Interviewer: The target is an acylphosphatase from a Candidatus Woesearchaeota archaeon: MITAQIIINGLVQGVSFRYYTKKTALSLGLTGFVKNLKDGSVEIVVRGNKDNINKLINWCKKGSEQAKVENVKIKEINLIEKFNLFEIRY

The starting nanobody, numbered sequentially along its chain, is: EVQLVESGGGLVEAGGSLRLSCVASGLTLSSTSLAWFRQVPGQEREFVSHIFSLLSSTYYADSVKGRFTISRDNAKNAMYLQMNELKPDDTAVYYCAASEWWDLKPKIPGGYDFWGQGTQVTVSS

Computed backbone of the complex, before any changes:
């Protein structure tokens, strides 16, 4: 069980990116959240199995159909917060 | 303060082997994006190899595939580059580089925040 912070840069807001991130994360049994940041990027904080987090990251490299992902940044983090499910945060 | 220190460089005959080490302080290498770059005077830094354990990600430049192996020892907080079948074209200053963030372009020097001082590798014919 690990926790990762993922930052997605590009044309990634207003293109259903968060909706499909949540759908993918739930199908992989991951917990955490996805949110839009003020600078136009998308933030994901995700906890779960390393292999399934890698699958989510691979999805993020392309993203939703309308998205144009320019970069994906990943950092392993230690976070005390516990998550029940995977949610969109505002 | 983060400090990266390379060692293991030197003079070796073509066909020989060297093992470079990069030991870190102020940064835990097990959770960082790590790379080796090399530089010949008058040229830009050239990507050699990269490792990031979270993604089980390793990459090698085409010129070193099959000859060089990147690895890490978490207990010693160290990264290594095993260099086999060395060629005169491998002559360069070798740098270790680190970032707390992995990104899509691990072969680009600008993605790394911390750099060692470099260690000279010279391969004679």
């Amino acid at each position: 069980m690990i926790t990762a912070q993922i930052i997605i840069n590009g044309l990634v807001q207003g293109v259903s990116f968060r909706y499909y991130t949540k759908k993918t994360a739930l199908s992989l049994g991951l917990t955490g959240f996805v949110k839009n940041l003020k600078d136009g990027s998308v933030e994901i904080v995700v906890r779960g199995n390393k292999d399934n987090i890698n699958k989510l990251i691979n999805w993020c490299k392309k993203g939703s159909e309308q998205a144009k992902v320019e970069n994906v940044k990943i950092k392993e983090i230690n976070l005390i917060e516990k998550f029940n499910l995977f949610e969109i945060r505002y | 303060e983060v400090q990266l220190v390379e060692s293991g460089g030197g003079l070796v005959e073509a066909g020989g082997s060297l093992r470079l080490s990069c030991v870190a302080s102020g940064l835990t290498l097990s959770s960082t994006s790590l790379a080796w770059f090399r530089q010949v005077p008058g040229q830009e830094r050239e990507f050699v190899s990269h490792i990031f354990s979270l993604l089980s990600s390793t990459y090698y430049a085409d010129s070193v595939k099959g000859r060089f192996t990147i690895s890490r020892d978490n207990a010693k907080n160290a990264m290594y580059l095993q260099m086999n079948e060395l060629k005169p074209d491998d002559t360069a200053v070798y740098y270790c580089a680190a970032s707390e963030w992995w990104d899509l372009k691990p072969k680009i020097p600008g993605g790394y925040d911390f750099w060692g001082q470099g260690t000279q590798v010279t391969v004679s014919s």

Where do they meet?

Designer: On the target's strand from Glu70 to Glu76, neighbouring strand residues and a helix carrying Lys50 to Lys61. In the binder's CDR3, Trp101 lies across the strands, while Trp102 and Leu104 pair backbones with target Ile74 and Val72. CDR2 reaches the helix. All structures and binding changes here come from a prediction model, with nothing measured experimentally.

Interviewer: What does S53E/L54R/L55Y do?

Designer: Predicted affinity is far lower. The binder's leucines covered target Ile2, Ile57 and Ile74, which may suit charged or polar replacements poorly, but the mutant has no reliable pose to inspect.

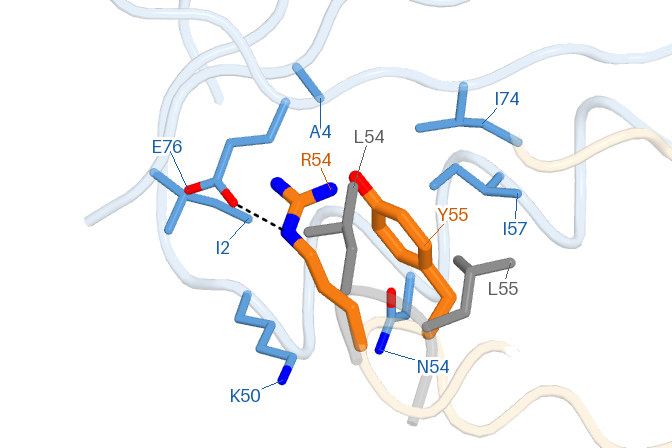
L54R and L55Y near target Ile2, Ile57 and Ile74, with old side chains gray, new ones orange and target residues blue. These views use one predicted model apiece and draw its polar contacts as dashes; only those that persist from model to model count as bonds in the text.

Interviewer: And S31Y/S53N/L55R/D103W?

Designer: It comes out behind in the prediction. Binder Asn53 adds a hydrogen bond to target Glu76, but Arg55 trades hydrophobic contacts for bonds to target Asn54 and Asn58, beside the potentially repulsive Lys61.

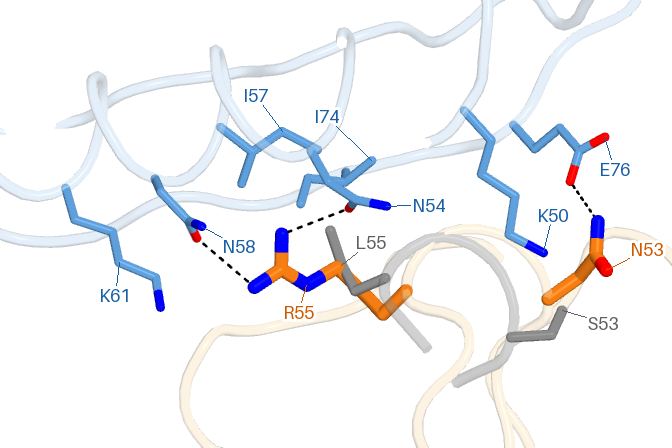
L55R and S53N with target Lys50, Asn58, Lys61 and Glu76.

Interviewer: What about D103W alone?

Designer: It is less likely to bind, by the model. The tryptophan leans on target Asn71 and Lys73, which aspartate only grazed, but binder Leu104 loses its bond to Asn71 and its packing against Val72. The bulk may unsettle the loop.

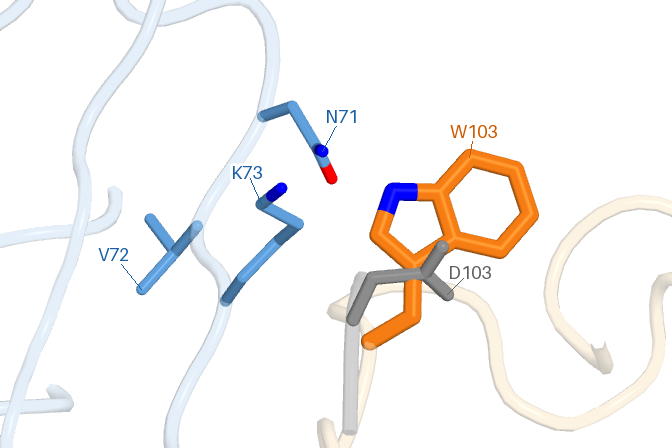
D103W with target Asn71, Val72 and Lys73.

Interviewer: How does W102Y fare?

Designer: Predicted affinity is higher, making this the best design so far. Tyrosine keeps the backbone bond to target Ile74 but gives up packing there. Binder Leu54 and Leu104 now reach Ile74, while Leu55 leaves it. Perhaps the smaller ring makes room.

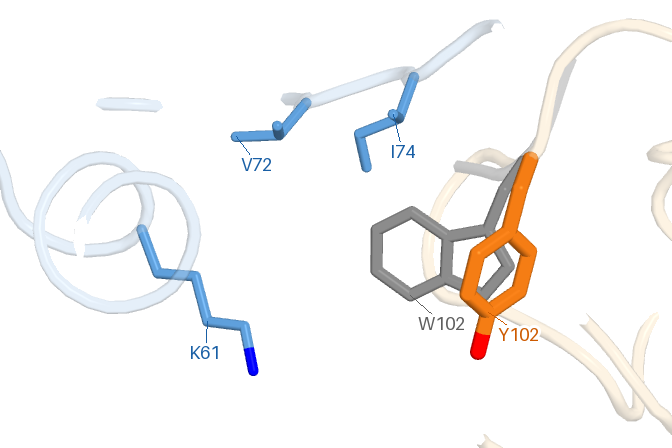
W102Y with target Lys61, Val72 and Ile74.

Interviewer: Building on that, L54I/E100D/L104S?

Designer: It is expected to be a much weaker binder. Binder Ser104 adds hydrogen bonds to target Asn71 and Val72, but positions 54 and 104 both release Ile74, and 54 also leaves Ile2. Lost hydrophobic cover may outweigh the new bonds.

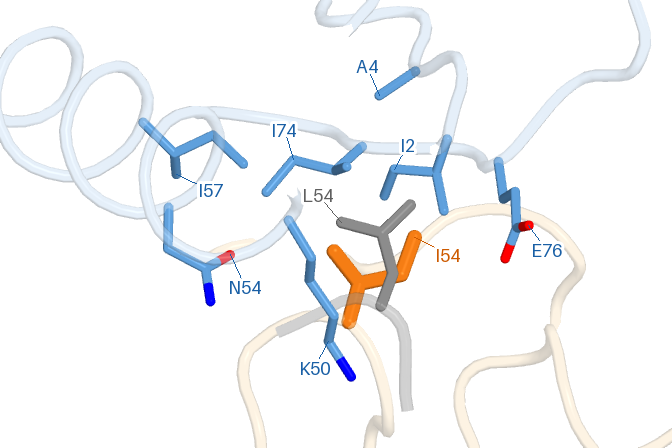
L54I with target Ile2, Asn54, Ile74 and Glu76.

Interviewer: What happens with S31R/F52M/S53W/L55T?

Designer: It falls far behind in the prediction. Binder Ser31 and Ser53 sat against target Glu76 and Lys50. Bulkier residues might crowd there, though the placement is too uncertain to tell.

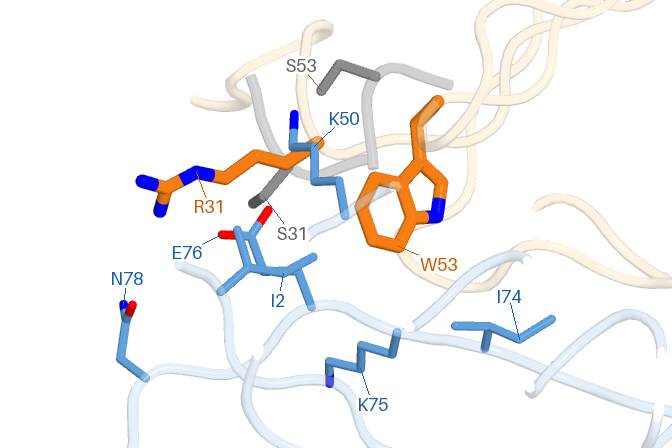
S53W and S31R with target Lys50 and Glu76.

Interviewer: And L55K/Y102F/L104V?

Designer: The model makes binding much less likely. Binder Phe102 gains contact with target Ile74, but the shorter Val104 loses it, and Lys55 brings positive charge near target Lys61.

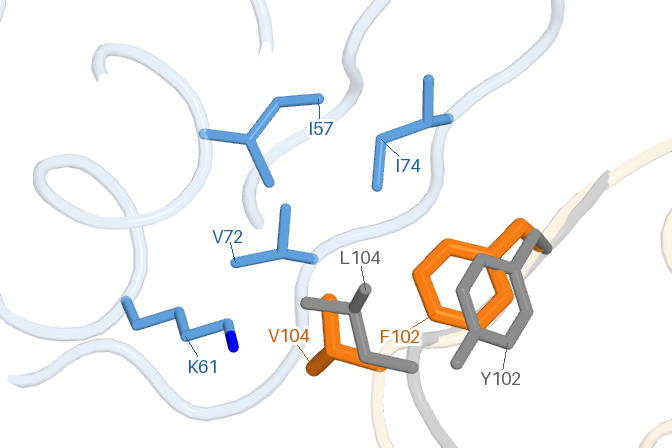
L104V and Y102F with target Lys61, Val72 and Ile74.

Interviewer: What of F52N/S53D/E100V/L104I?

Designer: Predicted affinity drops sharply. The replaced residues touched target Ile74, Lys50, Lys75 and Val72, but with no dependable complex, the cause stays open.

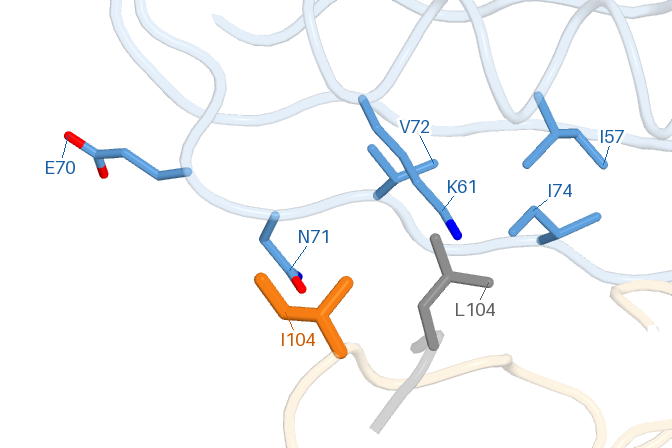
L104I with target Lys61, Val72 and Ile74.

Interviewer: How about S31Y/E100W/Y102L/L104Y?

Designer: A much weaker binder is expected. Binder positions 102 and 104 paired with the target strand, and reshaping both might disturb that, but the model settles on no pose.

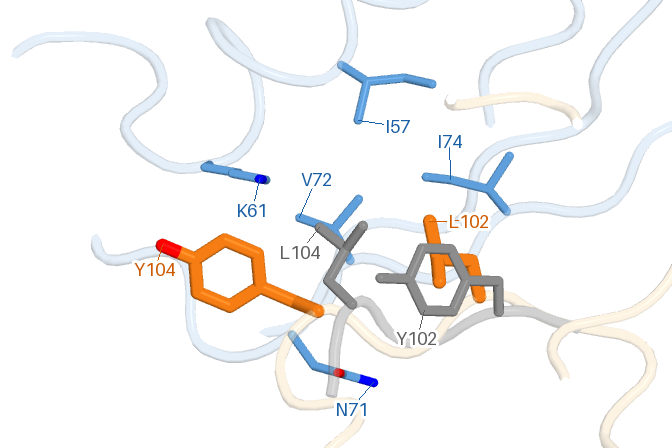
L104Y and Y102L with target Val72 and Ile74.

Interviewer: And the single substitution K105R?

Designer: It comes out far behind in the prediction. Arginine hydrogen-bonds to target Asn71, which lysine only brushed, while binder Ser31 leaves Glu76 and Leu54 leaves Ile74. These shifts hardly explain so large a drop.

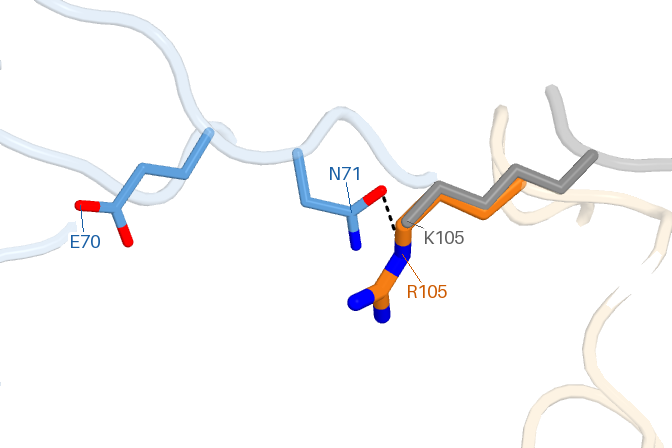
K105R with target Glu70 and Asn71.

Interviewer: What does L54S/Y102S/D103N give?

Designer: Much lower predicted affinity, and no trustworthy pose. Serine probably cannot replace binder Leu54's cover of target Ile2 and Ile74, though the other substitutions may contribute.

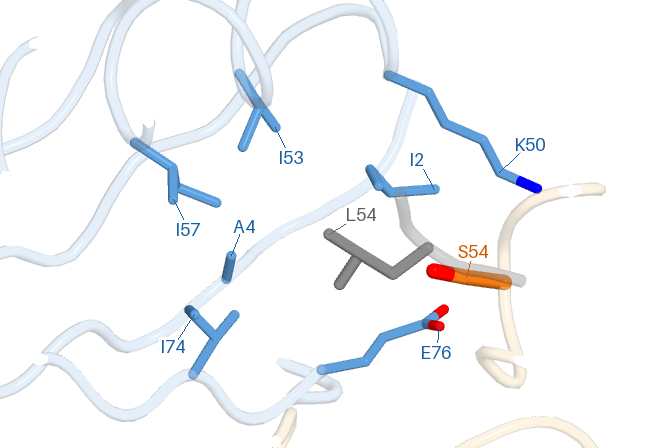
L54S near target Ile2, Ile74 and Glu76, with the mutant overlaid on the earlier design's pose.

Interviewer: And L104S/K105R/P106F?

Designer: This mutant is more likely to bind, by the model, and becomes the best design so far. Binder Ser104 gives up leucine's contacts with target Lys61 and Ile74 but adds a bond to Val72's backbone. Arg105 rests against Asn71, Leu55 returns to Ile57 and Ile74, and Phe106 makes no lasting contact. L104S and K105R both appeared in losing mutants, so context seems to matter; removing proline may let the loop resettle.

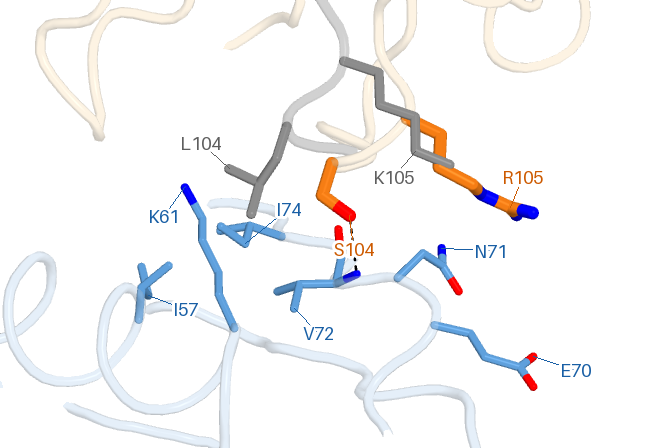
L104S and K105R with target Asn71 and Val72.

Interviewer: From there, S31D/L55K/S104T?

Designer: It is expected to be a weaker binder. Binder Thr104 preserves serine's bonds, but Asp31 faces target Glu76, and Lys55 leaves the isoleucines and approaches target Lys61. Like charges plausibly repel at both spots.

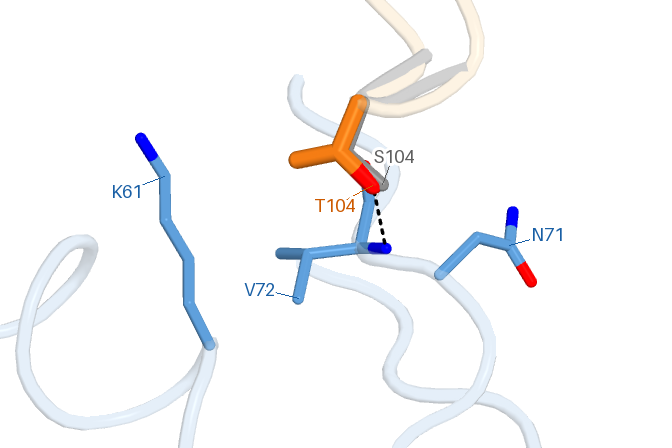
S104T with target Lys61, Asn71 and Val72.

Interviewer: What about S31T/T32A/L54I/S57K?

Designer: It comes out ahead in the prediction and is now the best design so far. Binder Thr31 and Ile54 both settle against target Glu76, and Ile54 keeps leucine's contacts with Ile2 and Asn54, although Leu55 loses its packing. Ala32 and Lys57 have no consistent contact. A closer fit around Glu76 may help, but no substitution is isolated.

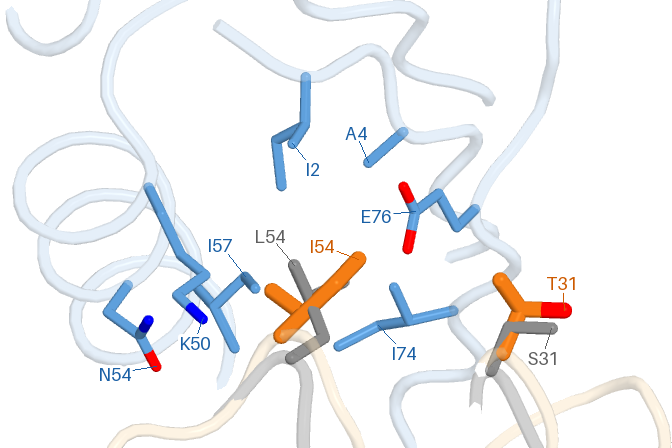
L54I and S31T with target Ile2, Asn54 and Glu76.

Interviewer: With those kept, F52Y/I54L/S56V/R105P?

Designer: Predicted affinity is much lower. Binder Tyr52 gains a bond to target Ile74's backbone, but Leu54 swaps Glu76 for the helix, and Pro105 scarcely reaches Asn71. Proline may also constrain the loop.

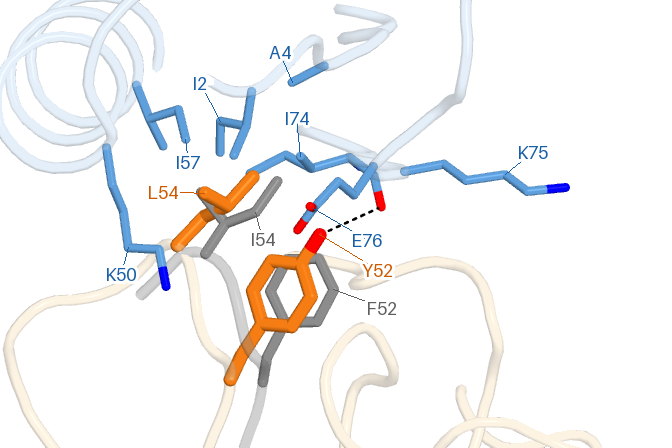
I54L and F52Y with target Ile2, Ile57, Ile74 and Glu76.

Interviewer: And F52N/S53T/S104K/R105W?

Designer: By the model, it is far less likely to bind. Binder Asn52 loses target Ile74, Thr53 loses the Glu76 bond, and Lys104 bonds to Glu70 instead of Val72, suggesting the strand pairing has frayed.

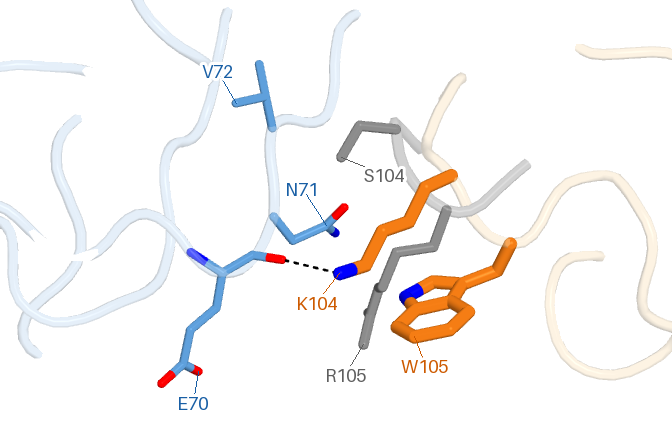
S104K and R105W with target Glu70, Asn71 and Val72.

Interviewer: How does I54F/S104A/R105K do?

Designer: It trails by a wide margin in the prediction. Binder Phe54 finds more hydrophobic surface, including target Ala4 and Ile53, and Glu100 gains a salt bridge to Lys75. Yet Ala104 and Lys105 lose hold of Val72 and Asn71, which probably costs more.

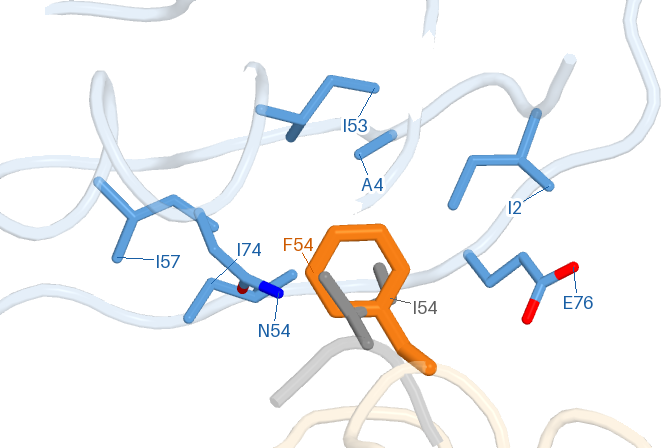
I54F with target Ile2, Ala4, Ile53 and Ile74.

Interviewer: And L55N/E100R/D103S/R105Y?

Designer: Expect a far weaker binder, the model says. Binder Asp103 and Arg105 held target Asn71, and Arg100 could repel Lys75, but no credible pose supports either explanation.

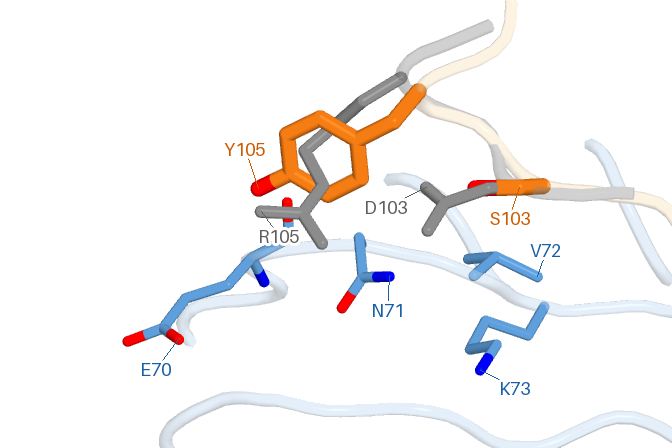
R105Y and D103S near target Asn71 and Lys73, with the mutant overlaid on the earlier design's pose.

Interviewer: Which design is best overall?

Designer: The one combining W102Y, L104S/K105R/P106F and S31T/T32A/L54I/S57K. Its modelled interface is confident, and its predicted affinity is far above the start's.

Its sequence is: EVQLVESGGGLVEAGGSLRLSCVASGLTLSTASLAWFRQVPGQEREFVSHIFSILSKTYYADSVKGRFTISRDNAKNAMYLQMNELKPDDTAVYYCAASEWYDSRFKIPGGYDFWGQGTQVTVSS

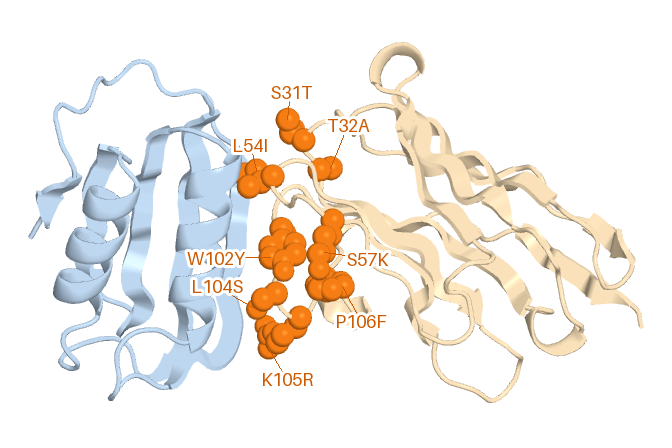
The final complex, with the target pale blue, the binder pale orange and side chains differing from the start as orange spheres.

Interviewer: So what does this target want?

Designer: The predictions favor a CDR3 that pairs with the target's strand. On the binder, that means tyrosine over tryptophan at 102, bonded to target Ile74; serine at 104, bonded to Val72, when accompanied by Arg105 and Phe106; and Asp103 bonded to Asn71. Trp101 lies across the strands, though it is never varied. Hydrophobic Phe52 and Ile54 cover target Ile74 and Ile2, while small, uncharged Thr31 and Ser53 meet Glu76.

The predictions disfavor tryptophan at binder position 103. More tentatively, since these come in groups, they disfavor positive charge at 55 near target Lys61, negative charge at 31 near Glu76, and changes that loosen the pairing with Val72, even when they add contacts elsewhere.